# Side-chain substitutions in a minibinder against RimI

The target was the ribosomal protein S18 acetylase RimI, or a related acetyltransferase, from Commensalibacter communis.

Target sequence: MPVIHNTKFTIRPLEADNSGLLIDLFVKSIHETANKDYSPEQIKAWSQINPEQWHNKFKELTTWVAITKENFIIGFISLQATHHIEMLYVHPTYQRIGVAAQLLKKLEDQEMIHHIKMLSTDASITAKPFFEKHQFTVVTHQHVYCRGQLLTNFQMKKYF

Starting binder sequence: MSEEAAARARAEMNRLLDRLEELKRDPDGDYDEMERLQWRIQKLKRRYGDETGDTAFVLKVYKRMLA

Here is the predicted structure of the unmutated complex.
Amino acid sequence: MPVIHNTKFTIRPLEADNSGLLIDLFVKSIHETANKDYSPEQIKAWSQINPEQWHNKFKELTTWVAITKENFIIGFISLQATHHIEMLYVHPTYQRIGVAAQLLKKLEDQEMIHHIKMLSTDASITAKPFFEKHQFTVVTHQHVYCRGQLLTNFQMKKYF
Amino acid sequence: MSEEAAARARAEMNRLLDRLEELKRDPDGDYDEMERLQWRIQKLKRRYGDETGDTAFVLKVYKRMLA
Repeated sequence: MPVIHNTKFTIRPLEADNSGLLIDLFVKSIHETANKDYSPEQIKAWSQINPEQWHNKFKELTTWVAITKENFIIGFISLQATHHIEMLYVHPTYQRIGVAAQLLKKLEDQEMIHHIKMLSTDASITAKPFFEKHQFTVVTHQHVYCRGQLLTNFQMKKYF
Repeated sequence: MSEEAAARARAEMNRLLDRLEELKRDPDGDYDEMERLQWRIQKLKRRYGDETGDTAFVLKVYKRMLA
């Protein structure tokens, strides 16, 4: 099991051209944290990455990273449009030190969110408890097709 | 959104769904293109639902994506 570290980190924007730096964290997080909730086949499908498609997707997202002073990225959050959280991932070794919470707070403090007064996300089974703890509520559960696999997730919303 | 914009959005979602279904029937179907189509449909479906409240059409799109 990962050891909780007294790691200092800051939150900063990540330029879309640097989205490739997030791939290893994304894959590692899924493989090490989702196996209690998803089958090996589902995890393989979810974590399979085409770098060109990844890059193109991030051009349409606004991304912030949690980064250590050694320039190690330990988490990221990505916003699609004005209020939809498309991605939220934390390095499995750096769990339980507030990384996900601080990334979420960064989005909640954005000026646009103050006007829209709502955030949405489609949370995995694994991520659902985090979002519930932060006052998101389930609107519906749903299935998505991913590389031959059906994955359960939850449409969730938080109103301010 | 205007009714004209809503009609255009429904037409575009139907077109993307037609293409997605075509790819799913192809045993050599390109999983990367399927994922791009799914994401385009999800974005448009979300915006459409939020702006129109047309839950019946949104549910229809969801069911077609699962087929």

All structures and changes in binding described here were computed predictions, and none was confirmed by measurement.

## Round 1: K24R and R46H

In the starting design, Lys24 on the binder's first helix lay against target Tyr145. Arg46, on its second helix, hydrogen-bonded to target Gln80 and His84, rested against that histidine and formed a salt bridge with target Asp122.

The predicted affinity of the double variant was far lower than that of the starting design, which remained the current lead. No reliable bound arrangement emerged. Histidine is shorter than arginine and usually neutral, so loss of the salt bridge was a plausible cause, but this round could not separate the substitutions.

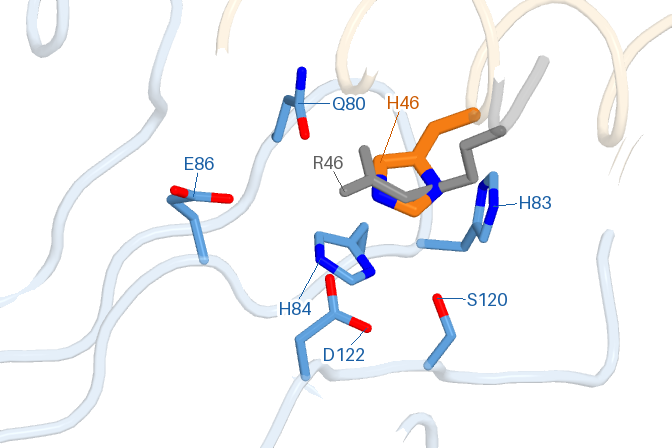
R46H near target Gln80, His84 and Asp122, with the old side chain in gray, the new one in orange and target residues in blue. Dashes in these pictures mark polar contacts in a single prediction; the text follows the consensus of the predictions, so the two can differ.

## Round 2: K24F

Binder Lys24, the neighbor of target Tyr145, was replaced with phenylalanine. Set against the starting design, K24F was computed to bind better, and it became the current lead.

Phe24 also lay against the tyrosine, and its rigid aromatic ring probably offered a better partner than a flexible, charged chain. Binder Trp39 gained contact with target Gln80 but lost its hydrogen bond to target Glu86. The packing of binder Gln38 against target Tyr145 also disappeared, as did the salt bridge from binder Asp50 to target Lys157.

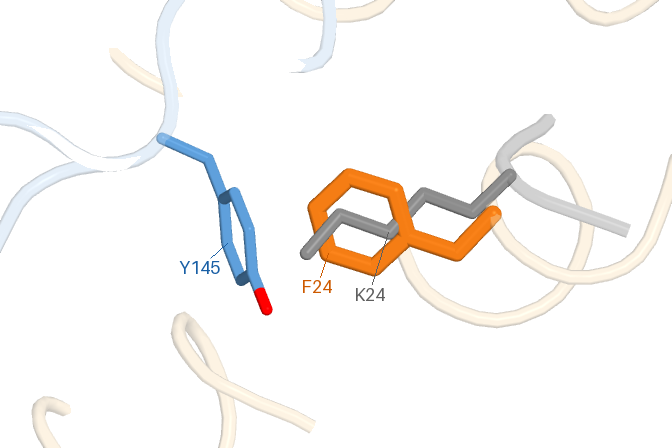
K24F beside target Tyr145.

## Round 3: E35K and R46P

Both substitutions fell in the binder's second helix, where Glu35 made a salt bridge with target Arg147 and Arg46 held target Gln80, His84 and Asp122. Modelled engagement of the target waned sharply, and neither substitution was kept.

The variant could not be placed with confidence. Lysine would bring a positive charge toward the target arginine, while proline would remove the Arg46 bonds and could distort the helix. Either might have sufficed.

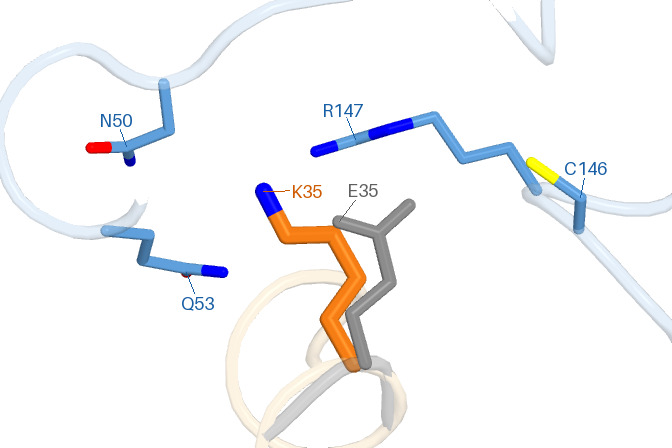
E35K laid onto the earlier design's pose, near target Asn50, Gln53, Cys146 and Arg147.

## Round 4: W39R

Trp39, midway along the binder's second helix, nestled among target Lys57, Leu61, Gln80 and Glu86. W39R gave a far worse binder in the prediction, and the K24F design stayed the current lead.

No dependable complex was obtained. Although arginine might have paired with a nearby glutamate, it probably could not replace the broad indole surface against the leucine and the hydrocarbon portions of the polar side chains.

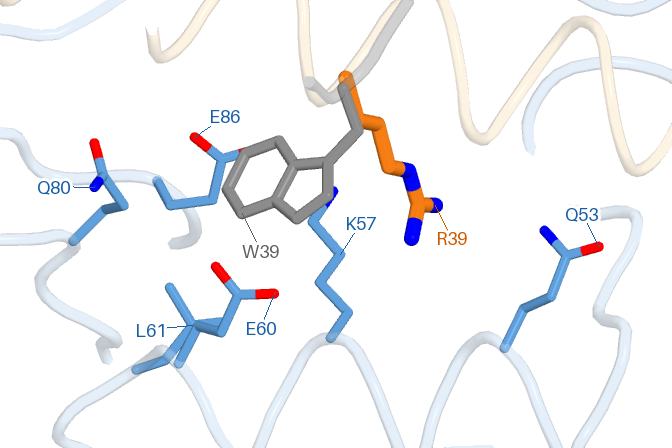
W39R superimposed on the earlier design's pose, among target Lys57, Glu60, Leu61, Gln80 and Glu86.

## Round 5: W39Q

The same binder tryptophan, seated between target Lys57, Leu61, Gln80 and Glu86, was changed to glutamine. Compared with the current lead, the variant had a much lower expected affinity, and it was dropped.

Its position on the target was again uncertain. Glutamine is neutral, so the shared problem with arginine seemed to be loss of the large ring more than any added charge.

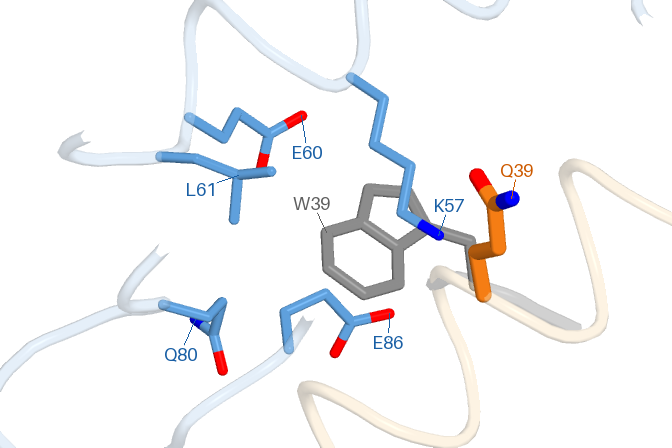
W39Q overlaid on the earlier design's pose, with target Lys57, Glu60, Leu61, Gln80 and Glu86.

## Round 6: R36E and K43R

On the binder's second helix, Arg36 touched and hydrogen-bonded to target Gln53. Lys43 formed a salt bridge with target Glu60 and leaned on target Gln80. Against the current lead, the pair came out better in the calculation, and both were carried forward with K24F.

Glu36 only grazed target Gln53, while Arg43 kept the lysine's partners. Binder Glu35 exchanged its salt bridge with target Arg147 for a hydrogen bond to that residue's backbone and gained contact with target Cys146. Binder Trp39 lost contact with target Leu61. The new seating of Glu35 may have helped, but this round alone could credit neither substitution.

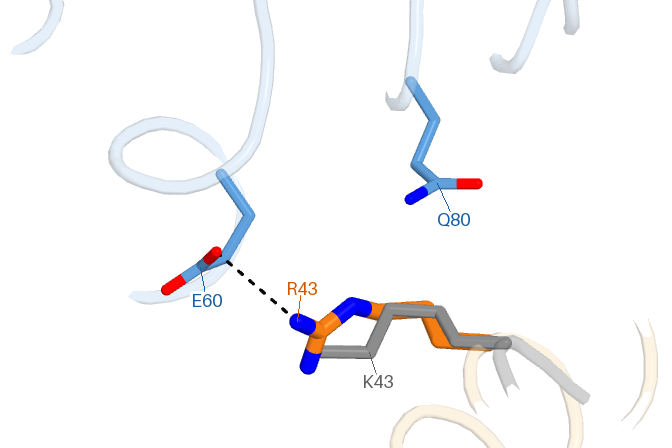
K43R with target Glu60 and Gln80.

## Round 7: R46Y

Tyrosine replaced binder Arg46, which still bonded to target Gln80, His84 and Asp122. Predicted engagement fell steeply, and the current lead was retained.

The model settled on no trustworthy placement. Tyrosine is large and can donate a hydrogen bond, but it lacks the positive charge that probably suited the target aspartate.

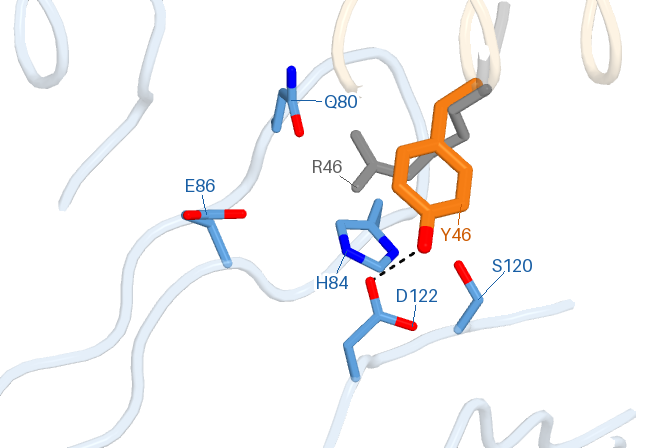
R46Y near target Gln80, His84 and Asp122.

## Round 8: Q38L

Gln38, on the binder's second helix, hydrogen-bonded to the backbone of target Tyr145. Q38L made a much poorer binder by computation and was discarded.

No clear binding mode was found. A leucine side chain cannot make the glutamine's hydrogen bond, but without a reliable complex the cause remained open.

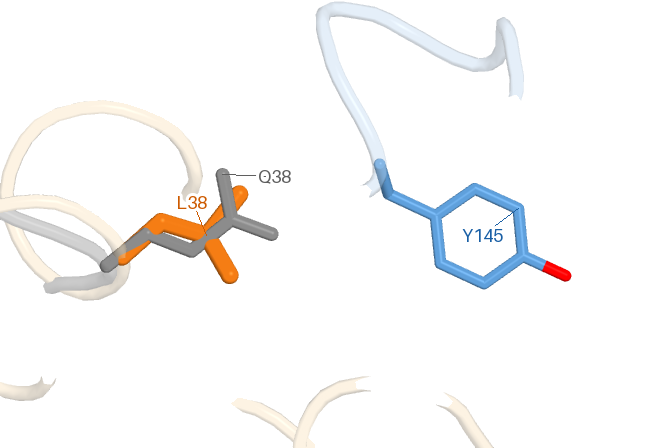
Q38L laid onto the earlier design's pose, beside target Tyr145.

## Round 9: Q38I

Binder Gln38, with its bond to the backbone of target Tyr145, was next changed to isoleucine. The variant's predicted affinity was about the same as that of the current lead, which kept its glutamine.

Ile38 rested against the tyrosine, so nonpolar contact apparently made up for the hydrogen bond. Loss of that bond alone therefore could not account for the leucine result. The different branching of the two isomers may have mattered, though the contacts did not establish this.

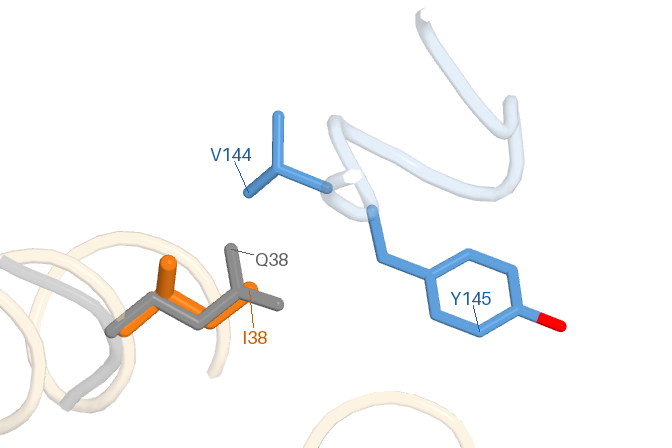
Q38I next to target Val144 and Tyr145.

## Round 10: R46A

Binder Arg46, the partner of target Gln80, His84 and Asp122, was cut back to alanine. Relative to the current lead, R46A was computed to be far worse and was not adopted.

The variant had no convincing position on the target. Alanine suits helices and is too small to be a likely source of clashes, which suggested that the arginine's own interactions were what the design missed.

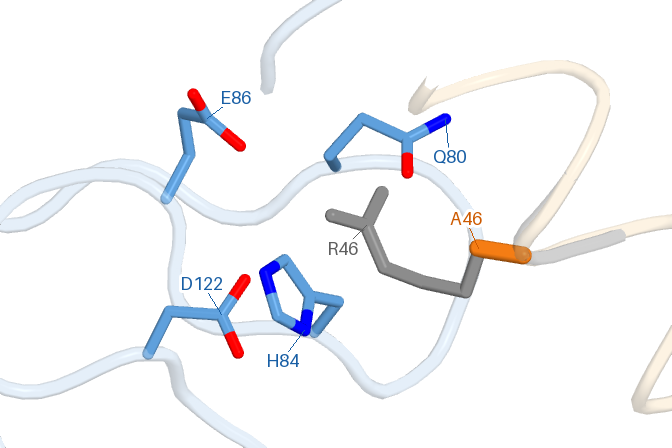
R46A superimposed on the earlier design's pose, with target Gln80, His84, Glu86 and Asp122.

## Round 11: R43K

Binder Arg43, which paired with target Glu60 and lay against both it and target Gln80, was returned to lysine. Modelled engagement intensified, and this variant, carrying K24F and R36E, became the current lead.

Lys43 kept the salt bridge and the glutamine contact, so the contacts did not explain the preference. The new lead differed from that of round 2 only by R36E, which identified that substitution as favorable in the predictions. Since Glu36 hardly met the target, its effect was probably indirect or electrostatic.

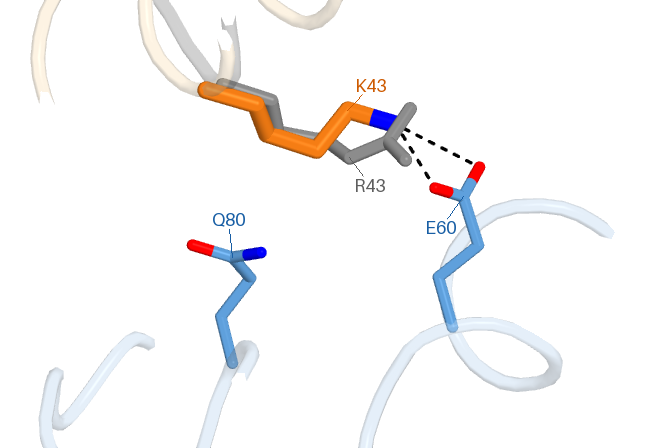
R43K with target Glu60 and Gln80.

## Round 12: W39L

Leucine replaced binder Trp39, which in the current lead contacted target Lys57, Leu61, Gln80 and Glu86. The result was a far weaker predicted binder, and tryptophan stayed.

The bound arrangement was unresolved. Charged, polar and now aliphatic replacements had all fared badly, suggesting that the site called for the size and flatness of the indole, beyond simple hydrophobicity.

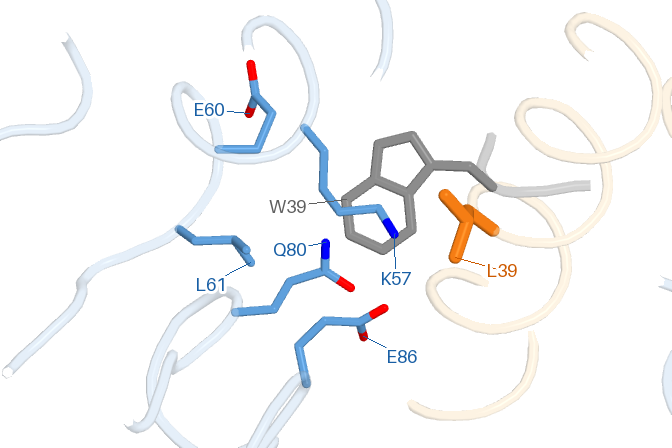
W39L among target Lys57, Glu60, Leu61, Gln80 and Glu86.

## Round 13: R46H

Histidine, this time on its own, replaced binder Arg46 opposite target Gln80, His84 and Asp122. The expected affinity was far below that of the current lead, and the variant was set aside.

His46 still touched target His84, but the hydrogen bonds and salt bridge were gone. Elsewhere, binder Glu35 switched from the backbone of target Arg147 back to a salt bridge with it. Packing alone seemed insufficient at position 46, in keeping with every other replacement tried there.

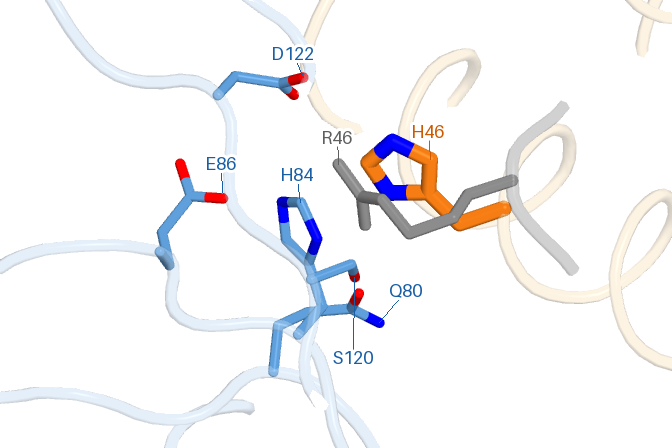
R46H facing target Gln80, His84 and Asp122.

## Round 14: E33P and E36A

Glu33 and Glu36, both on the binder's second helix, made only glancing contact with target Gln53. Compared with the current lead, the double variant was modelled as worse and was not kept.

Pro33 and Ala36 remained just as peripheral, yet binder Phe24 lost contact with target Tyr145. Proline may have disturbed the helix, or the removal of negative charge may have mattered; the two effects were not separated.

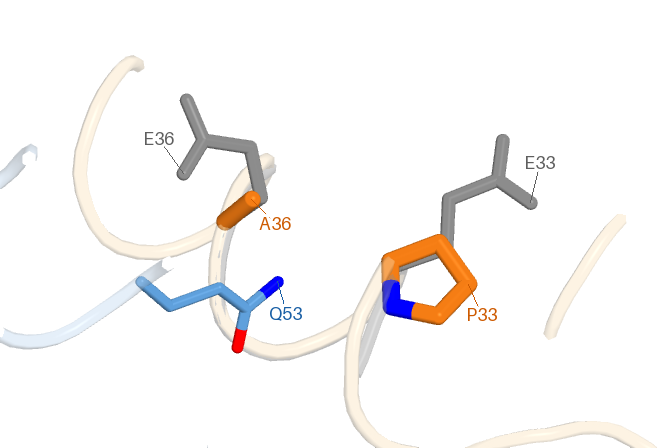
E33P and E36A near target Gln53.

## Round 15: E35H

Histidine replaced binder Glu35, which fitted against target Cys146 and Arg147 and hydrogen-bonded to the latter's backbone. Predicted engagement waned, leaving the current lead in place.

His35 merely brushed target Gln53 and Arg147. A carboxylate probably suited this spot because it could accept a backbone hydrogen bond while lying near a positive side chain.

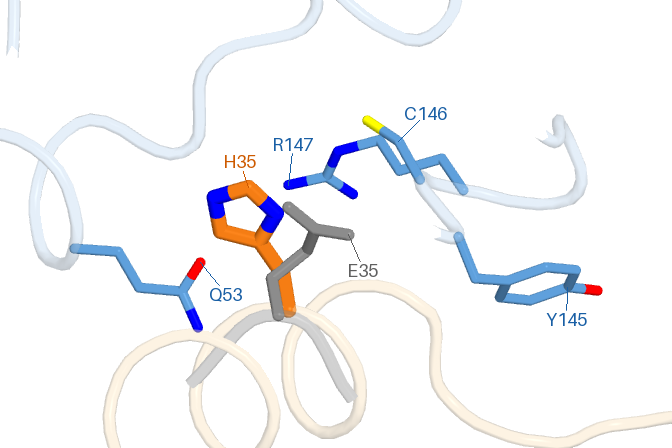
E35H with target Gln53, Tyr145, Cys146 and Arg147.

## Round 16: E35F

The same binder glutamate, beside target Cys146 and Arg147, was changed to phenylalanine. E35F yielded a far worse binder in the model, and glutamate was retained.

Phe35 only skimmed target Gln53 and Lys57, and binder Phe24 came away from target Tyr145. The bulky ring, unable to make the backbone hydrogen bond, may have shifted the binder enough to spoil that packing, which would fit a larger penalty than with histidine.

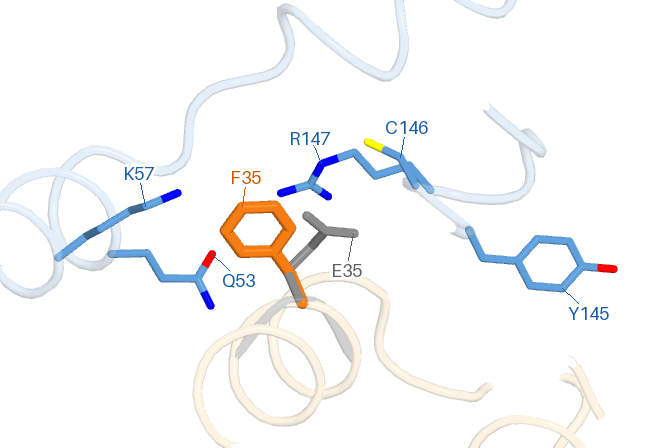
E35F with target Gln53, Lys57, Tyr145, Cys146 and Arg147.

## Round 17: E36R and Y62W

Binder Glu36 scarcely reached target Gln53. Tyr62, on the binder's third helix, lay against target Gln142 and hydrogen-bonded to the backbone of target His143. The double variant's computed affinity was far lower than that of the current lead, and neither substitution was adopted.

No reliable complex emerged. E36R undid a favorable substitution, while tryptophan added bulk and removed the tyrosine hydroxyl. How much each contributed was unknown.

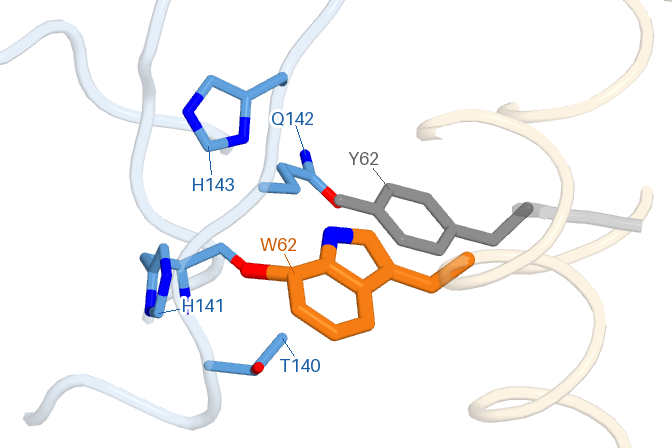
Y62W near target Thr140, His141, Gln142 and His143.

## The final design and what the target favored

The best design was the lead from round 11. It differed from the start by K24F and R36E and was predicted to bind far better, with a confidently modelled interface.

Final binder sequence: MSEEAAARARAEMNRLLDRLEELFRDPDGDYDEMEELQWRIQKLKRRYGDETGDTAFVLKVYKRMLA

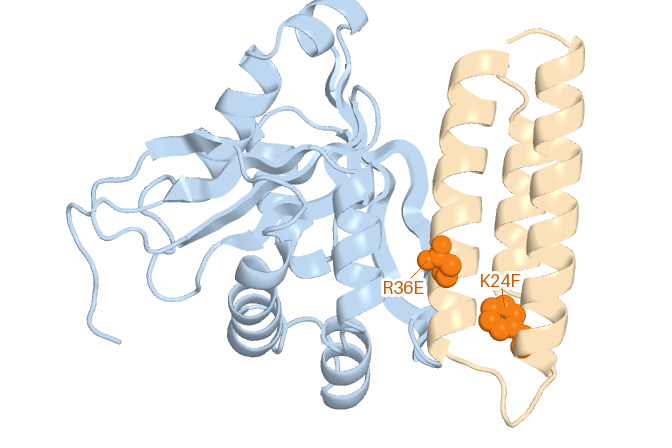
The whole final complex, with the target in pale blue, the binder in pale orange and the side chains that differ from the start as orange spheres.

The predictions favored an interface carried by the binder's second helix. Its most demanding positions were 39, for a tryptophan spread across target Lys57, Leu61, Gln80 and Glu86, and 46, for an arginine bonded to target Gln80, His84 and Asp122. Glutamate was preferred at binder position 35, against target Cys146 and Arg147, and lysine over arginine at 43, opposite target Glu60. Binder position 38 accepted glutamine or isoleucine beside target Tyr145. Phenylalanine at binder position 24 suited that same tyrosine better than lysine, and glutamate was favored over arginine at the peripheral position 36.

Other contacts were present in the model but never tested singly. Binder Tyr31 and Asp32 met target Arg147, with Asp32 also bonding to target Asn50 and Gln53. Binder Asp50 bonded to target His83, and binder Tyr62 and Leu66 lined the target strand from Gln142 to Tyr145.

The predictions argued against replacing binder Trp39 or Arg46, placing histidine or phenylalanine at 35, or using leucine at 38. Variants with proline in the second helix or tryptophan at 62 were also disfavored, though each carried another substitution that could have shared the blame.